# Designing a minibinder against an XRE family regulator

How can a small helical protein grip a surface where oily side chains lie among hydroxyl groups and positively charged arginines? Covering the nonpolar parts tends to help, but polar groups that lose contact with water need new partners. This site, on an XRE family transcriptional regulator from Lactobacillaceae, poses that problem.

Target sequence: MFIHMETNNKAETIKSWLANHRDLETQGSLAKHFGRSTTFVNLSLNKRMTTKGAESLVTEIYEYLHEKYGI

Starting binder, 91 residues: SPNLTDEELARGAFLLVREAVRRGDLASAKAVLDYLQKNATDDVIQAVLDRIAARHGMRVLQEIVAVKPENGEPEDPEEIQARIAAVAARN

In silico complex, binder last:
């Protein structure tokens, strides 16, 4: 429960940031970086897939963007 | 899942979803995807999702995943597994 609430907030932060920084990253470039398809990243970020791997991926994307770009 | 290889699971699940979409039965398609989320690796899930998006488009895939499980009982996972195996064996 608690992890799902944090992941939802991270997913919204990621999506908002990507919308404003398309010159830096896209869902496609993140998918390539993490070895996942754009479809899998899209469904994970939109909370349509909530497996442990999908939630972990959202957290990994957030930490990557935080470390690289300071989001 | 025991008894199915990842390839059989992906092939059979995709074919069941394709048939369900063909007849307009998005609830059956959703049930197969829900089974995969509980019983398959993320690699298998990704492969099936990618094939559905390639065959039917991202909009149809979004419609399937948006189906609400409000009505009826959850489908028996053993029955879903058996259907996947049967379809995979035919193809």
């Amino acid at each position: 429960m608690f992890i799902h609430m944090e992941t939802n907030n991270k997913a919204e932060t990621i999506k908002s940031w990507l919308a404003n920084h398309r010159d830096l990253e896209t869902q496609g470039s993140l998918a390539k970086h993490f070895g996942r398809s754009t479809t899998f990243v899209n469904l994970s970020l939109n909370k349509r897939m909530t497996t442990k791997g999908a939630e972990s991926l959202v957290t990994e994307i957030y930490e990557y963007l935080h470390e690289k770009y300071g989001i | 899942s025991p008894n199915l290889t990842d390839e059989e699971l992906a092939r059979g699940a995709f074919l069941l979803v394709r048939e369900a979409v063909r007849r307009g039965d998005l609830a059956s398609a959703k049930a197969v995807l829900d089974y995969l989320q509980k019983n398959a690796t993320d690699d298998v899930i990704q492969a099936v999702l990618d094939r559905i998006a390639a065959r039917h488009g991202m909009r149809v895939l979004q419609e399937i995943v948006a189906v609400k499980p409000e009505n009826g009982e959850p489908e028996d996972p053993e029955e879903i597994q058996a259907r996947i195996a049967a379809v995979a064996a035919r193809n």

Every structure and every verdict on binding here is computed, not measured. Substitutions are always in the binder, and each variant is built from, and compared with, the best design so far.

## D43Q

How does the D43Q variant compare with the starting design in affinity?

Prediction: It falls far short. Binder D43, in helix 3, forms a salt bridge with target R36. Glutamine is polar but neutral, so lost charge pairing probably explains why the variant has no reliable placement on the target.

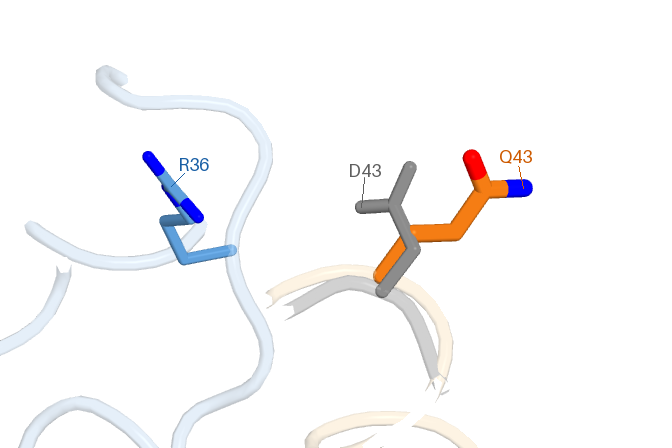
D43Q beside target R36, with the old side chain gray, the new one orange and target residues blue. Throughout, dashed lines are the polar contacts of just the one model drawn; the discussion ignores those that don't recur across predictions.

## Q37E

Does Q37E make the association less stable?

Prediction: Yes, much less. Binder Q37, in helix 2, rests against target M49 and T51. Glutamate keeps the shape but puts a charge by these neutral residues, which may be costly. The resulting complex is uncertain.

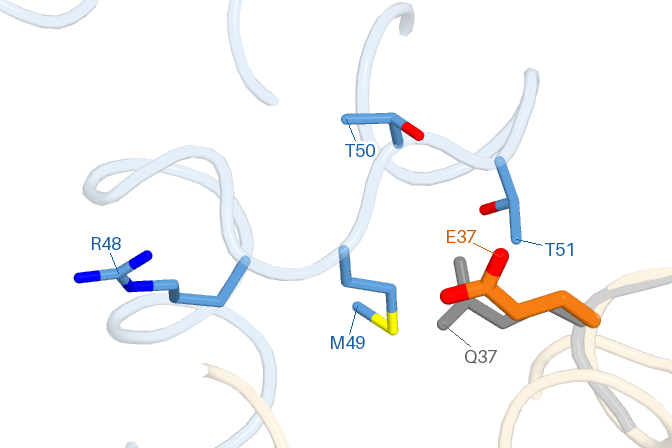
Q37E overlaid on the earlier pose, with target R48, M49, T50 and T51.

## D42H+M58S+V65Y

What effect does D42H+M58S+V65Y have on binding?

Prediction: A strongly unfavourable one. Binder D42 in helix 3 touches target F40 and hydrogen-bonds to T51. In helix 4, M58 covers target T39, N42 and L43, while V65 meets target R48. No dependable binding arrangement emerges, and the blame cannot be assigned to one substitution.

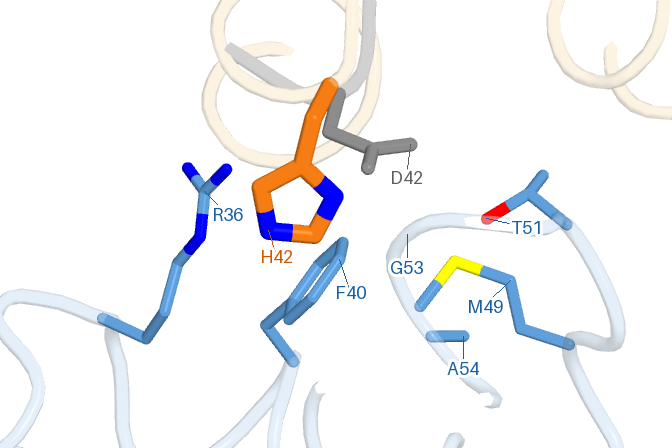
D42H overlaid on the earlier pose, near target F40, M49 and T51.

## D42G

Is complex formation favoured or disfavoured by D42G?

Prediction: Heavily disfavoured, with the binder's position unresolved. Glycine has no side chain to reach target F40 or accept a hydrogen bond from T51. It may also loosen helix 3.

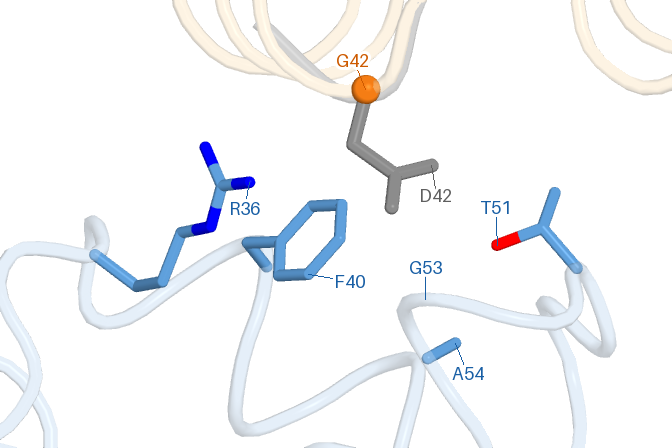
D42G overlaid on the earlier pose, near target R36, F40 and T51.

## V65A

How does V65A compare with the best design so far?

Prediction: It binds far more weakly and finds no convincing fit. Binder V65 leans on target R48, whose side chain has a nonpolar stem. Alanine is probably too small to keep that contact.

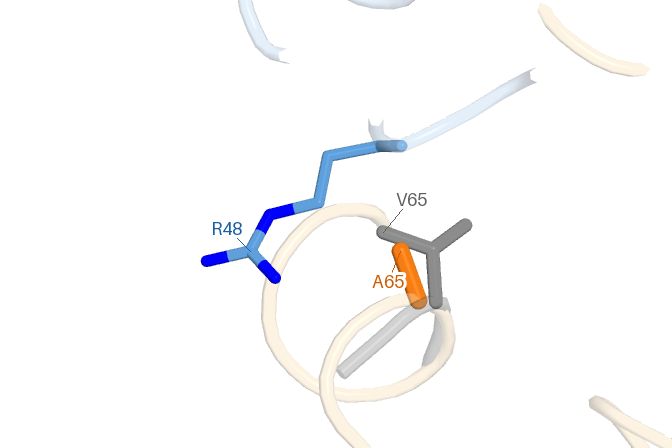
V65A overlaid on the earlier pose, beside target R48.

## L49P

Does L49P destabilise the association?

Prediction: Yes, severely, leaving the docking uncertain. Binder L49 makes a hydrophobic contact with target L43. Proline has less reach and lacks a backbone NH, so it likely distorts helix 3 as well.

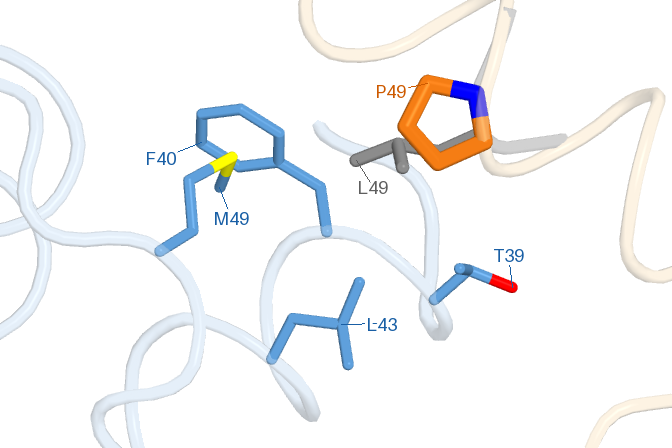
L49P overlaid on the earlier pose, with target T39, F40, L43 and M49.

## D43G

Characterise the effect of D43G on binding.

Prediction: Very unfavourable, with no trustworthy model of the complex. Glycine, like glutamine, cannot form the salt bridge to target R36. Their shared outcome suggests that the negative charge matters.

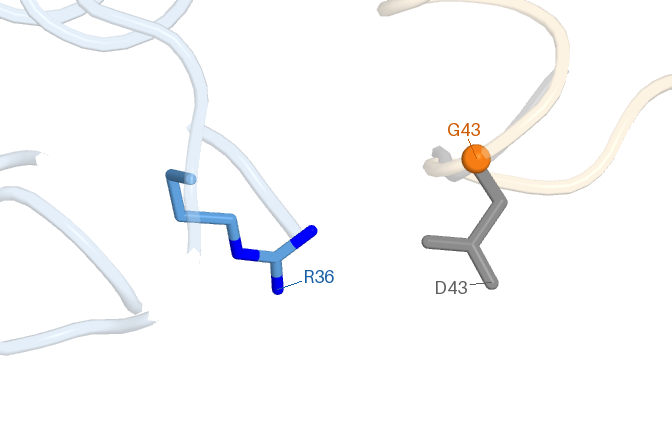
D43G beside target R36.

## Q46S

Does Q46S favour or disfavour complex formation?

Prediction: It strongly disfavours it. Binder Q46, in helix 3, lies against target R36, S37 and F40 and hydrogen-bonds to the S37 backbone. The variant's placement is unclear, but serine is probably too short for these contacts.

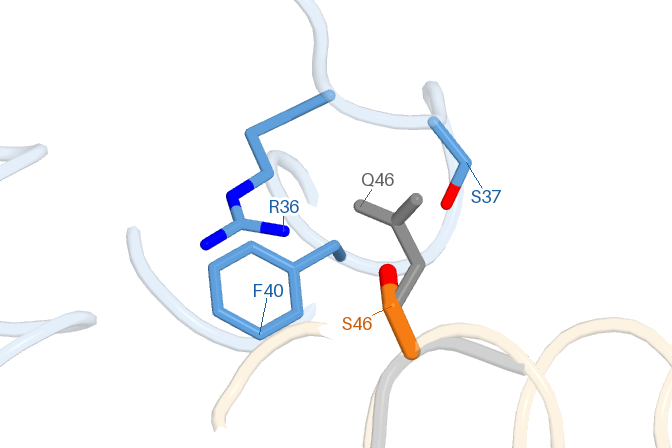
Q46S overlaid on the earlier pose, with target R36, S37 and F40.

## D50H

How does D50H measure up in affinity?

Prediction: It falls well short. Binder D50, in helix 3, hydrogen-bonds to target S37. Histidine's larger, mostly neutral ring may not reproduce that geometry, and no firm binding mode appears.

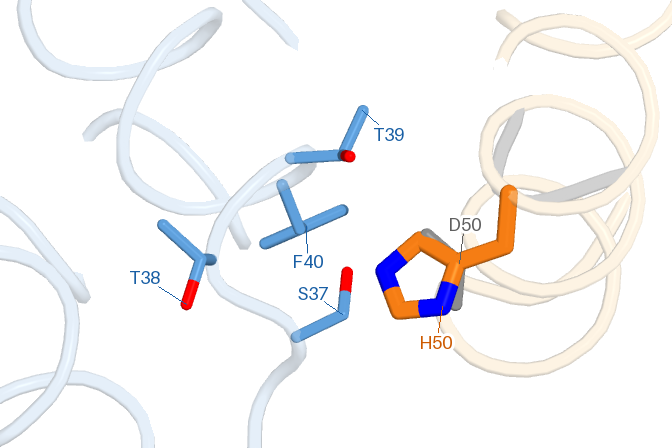
D50H overlaid on the earlier pose, with target S37, T38, T39 and F40.

## M58L

Does M58L make the association less stable?

Prediction: No, stability is about the same. Methionine covers target T39, N42 and L43, whereas the shorter, branched leucine only grazes T39. The contacts do not explain this tolerance. The design keeps M58.

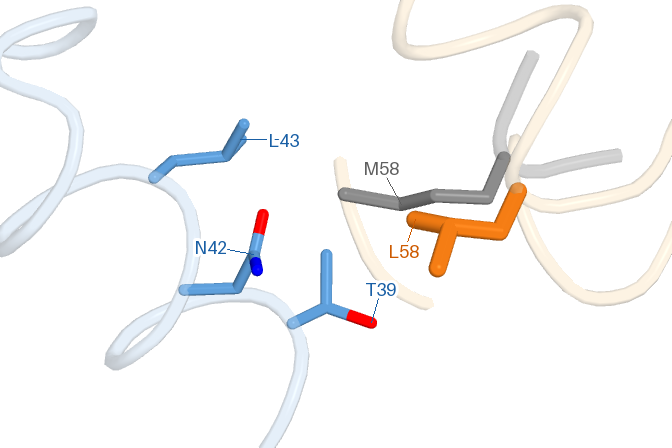
M58L with target T39, N42 and L43.

## D43F+Q46M+L49F

What does D43F+Q46M+L49F do to binding?

Prediction: Binding suffers greatly, and the complex is poorly defined. These helix 3 substitutions remove the groups that pair with target R36 and the S37 backbone, and add bulk by target L43. Nonpolar surface seems a poor trade here, though the individual effects are inseparable.

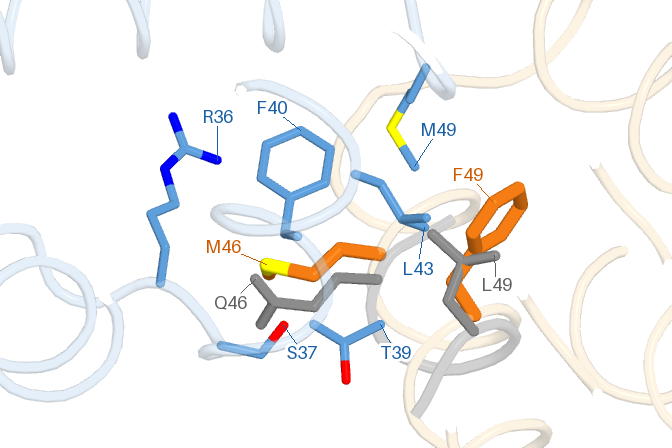
Q46M and L49F among target R36, S37, T39, F40, L43 and M49.

## H56F

Is complex formation favoured or disfavoured by H56F?

Prediction: Favoured. Neither histidine nor phenylalanine at this helix 3 position touches the target consistently, so contacts do not explain the gain. The more hydrophobic ring might steady the binder's own fold. H56F is carried forward.

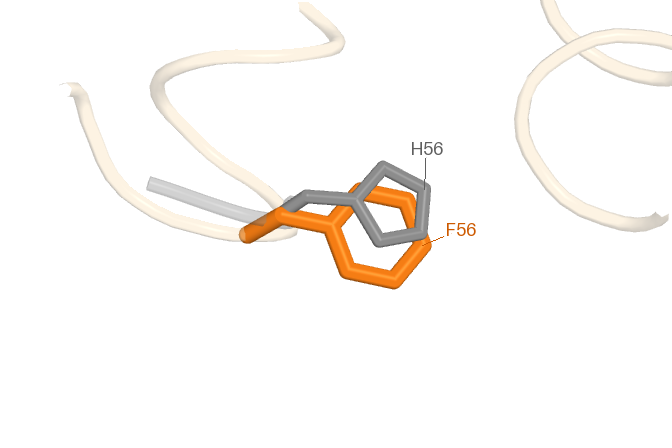
H56F, with no target residue close enough to draw.

## V65F

How does adding V65F compare with the best design so far?

Prediction: It outperforms that design. Valine reaches only target R48, while phenylalanine also meets target L43. Together with V65A, this suggests that more nonpolar coverage helps. The earlier tyrosine came with other substitutions, so it does not test that idea. V65F is kept.

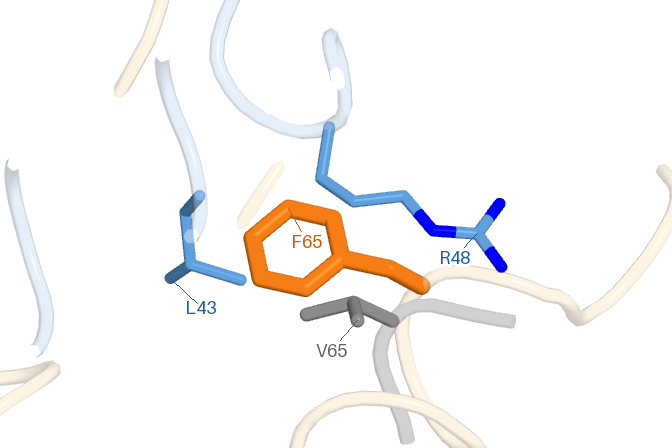
V65F with target L43 and R48.

## D42M+I45T+D50L

Does D42M+I45T+D50L destabilise the association?

Prediction: Yes, greatly, and no credible arrangement remains. Helix 3 loses the aspartates that hydrogen-bond to target T51 and S37, while binder I45, which touches target M49, becomes smaller and more polar. Any of these changes could contribute.

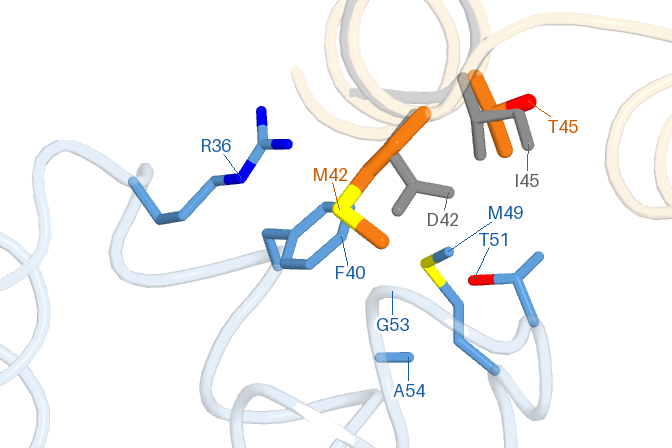
D42M and I45T overlaid on the earlier pose, near target F40, M49 and T51.

## D50E

Characterise the effect of D50E on binding.

Prediction: Strongly unfavourable. Glutamate keeps the hydrogen bond to target S37, presses against that residue and gains a bond to target T39, so the contacts do not explain the loss. With D50H, it hints that this position suits a short side chain.

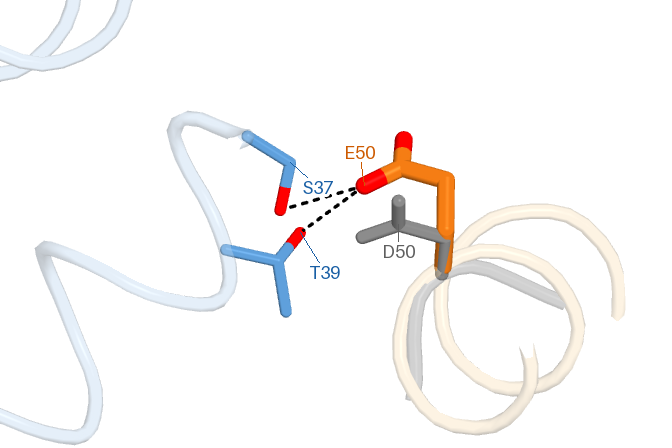
D50E with target S37 and T39.

## Q46E

Is complex formation favoured or disfavoured by Q46E?

Prediction: Neither; it is essentially unaffected. Glutamate preserves glutamine's contacts, adding a salt bridge to target R36 and a further hydrogen bond to S37. Binder Q37 also gains a bond to target T50. The cost of taking a charge out of water may offset these gains. The variant is not kept.

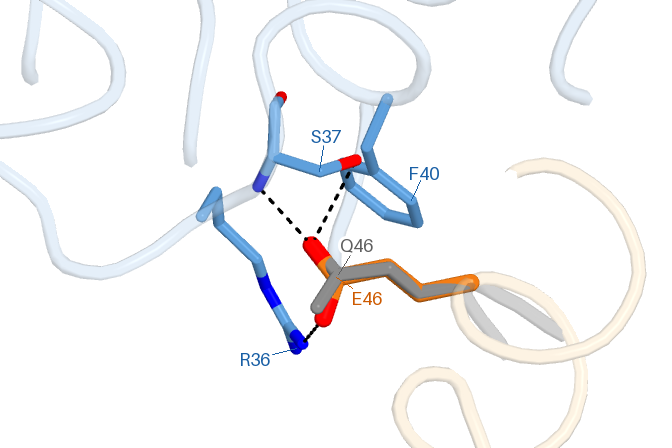
Q46E with target R36, S37 and F40.

## V17I+Q46E+I80V

How does V17I+Q46E+I80V compare in affinity with the best design so far?

Prediction: It comes out ahead. Binder E46 again pairs with target R36, and Q37 bonds to target T50, while Q37 loses touch with target T51 and binder I45 with target M49. Positions 17 (helix 1) and 80 (helix 5) make no lasting target contact before or after. Since Q46E alone is neutral, they may contribute indirectly, though the contacts do not show how. All three substitutions are kept.

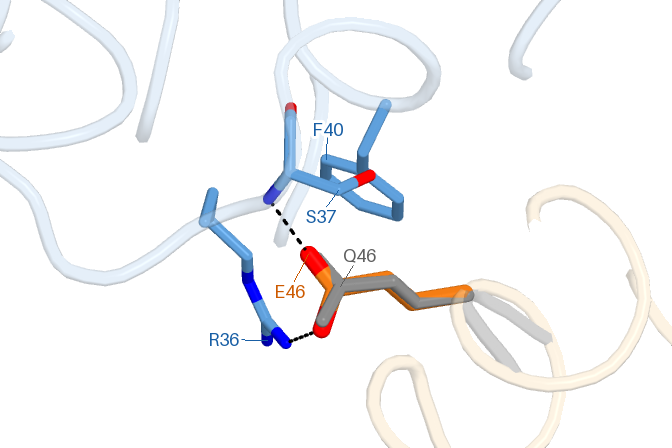
Q46E in the combined variant, with target R36, S37 and F40.

## L61G

Does L61G make the association less stable?

Prediction: Yes, far less, with no secure placement. Binder L61, in helix 4, sits against target L43. Glycine probably leaves a gap there and may weaken the helix. The design keeps L61.

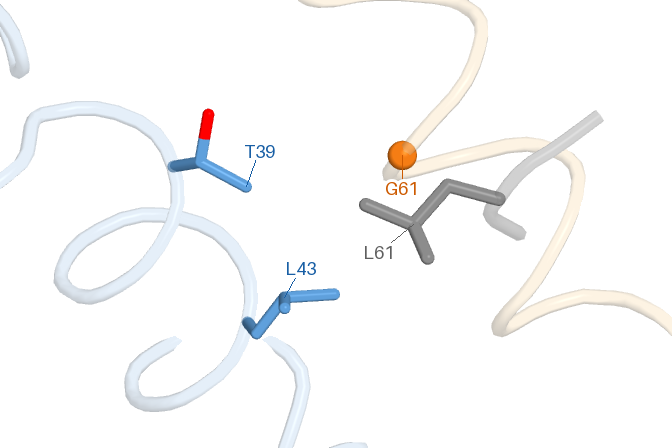
L61G with target T39 and L43.

## The resulting design

The best design overall carries V17I+Q46E+H56F+V65F+I80V. Its interface is modelled with confidence, and it is predicted to bind far better than the starting design.

Final sequence: SPNLTDEELARGAFLLIREAVRRGDLASAKAVLDYLQKNATDDVIEAVLDRIAARFGMRVLQEIFAVKPENGEPEDPEEVQARIAAVAARN

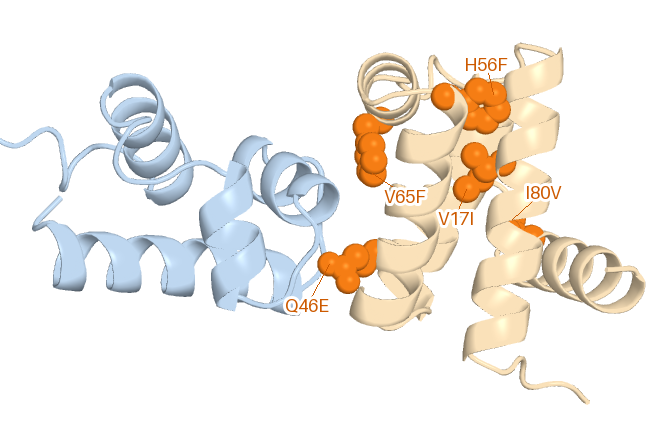
The final complex, with the target pale blue, the binder pale orange and side chains that differ from the start as orange spheres.

## What this target wants

The predictions favour precisely placed polar groups on binder helix 3: aspartate at 42 for target T51, a negative charge at 43 for target R36, and aspartate at 50 for target S37. Position 46 suits glutamine or glutamate, long enough to lie against target F40 and reach the S37 backbone. In helix 2, they prefer neutral glutamine at 37, which ends up bonded to target T50.

They also favour a nonpolar cover over target L43, supplied by binder L49, M58, L61 and F65, with the ring at 65 extending to target R48. Position 58 tolerates leucine. Binder Q62 hydrogen-bonds to target N42 and R48, though its importance is untested. Away from the interface, phenylalanine is preferred at binder position 56.

The predictions count against glycine or proline at helical contact positions, smaller side chains at 46 or 65, a negative charge at 37, and replacing the interface aspartates of helix 3. Even an added hydrogen bond, as with D50E, does not guarantee better predicted binding.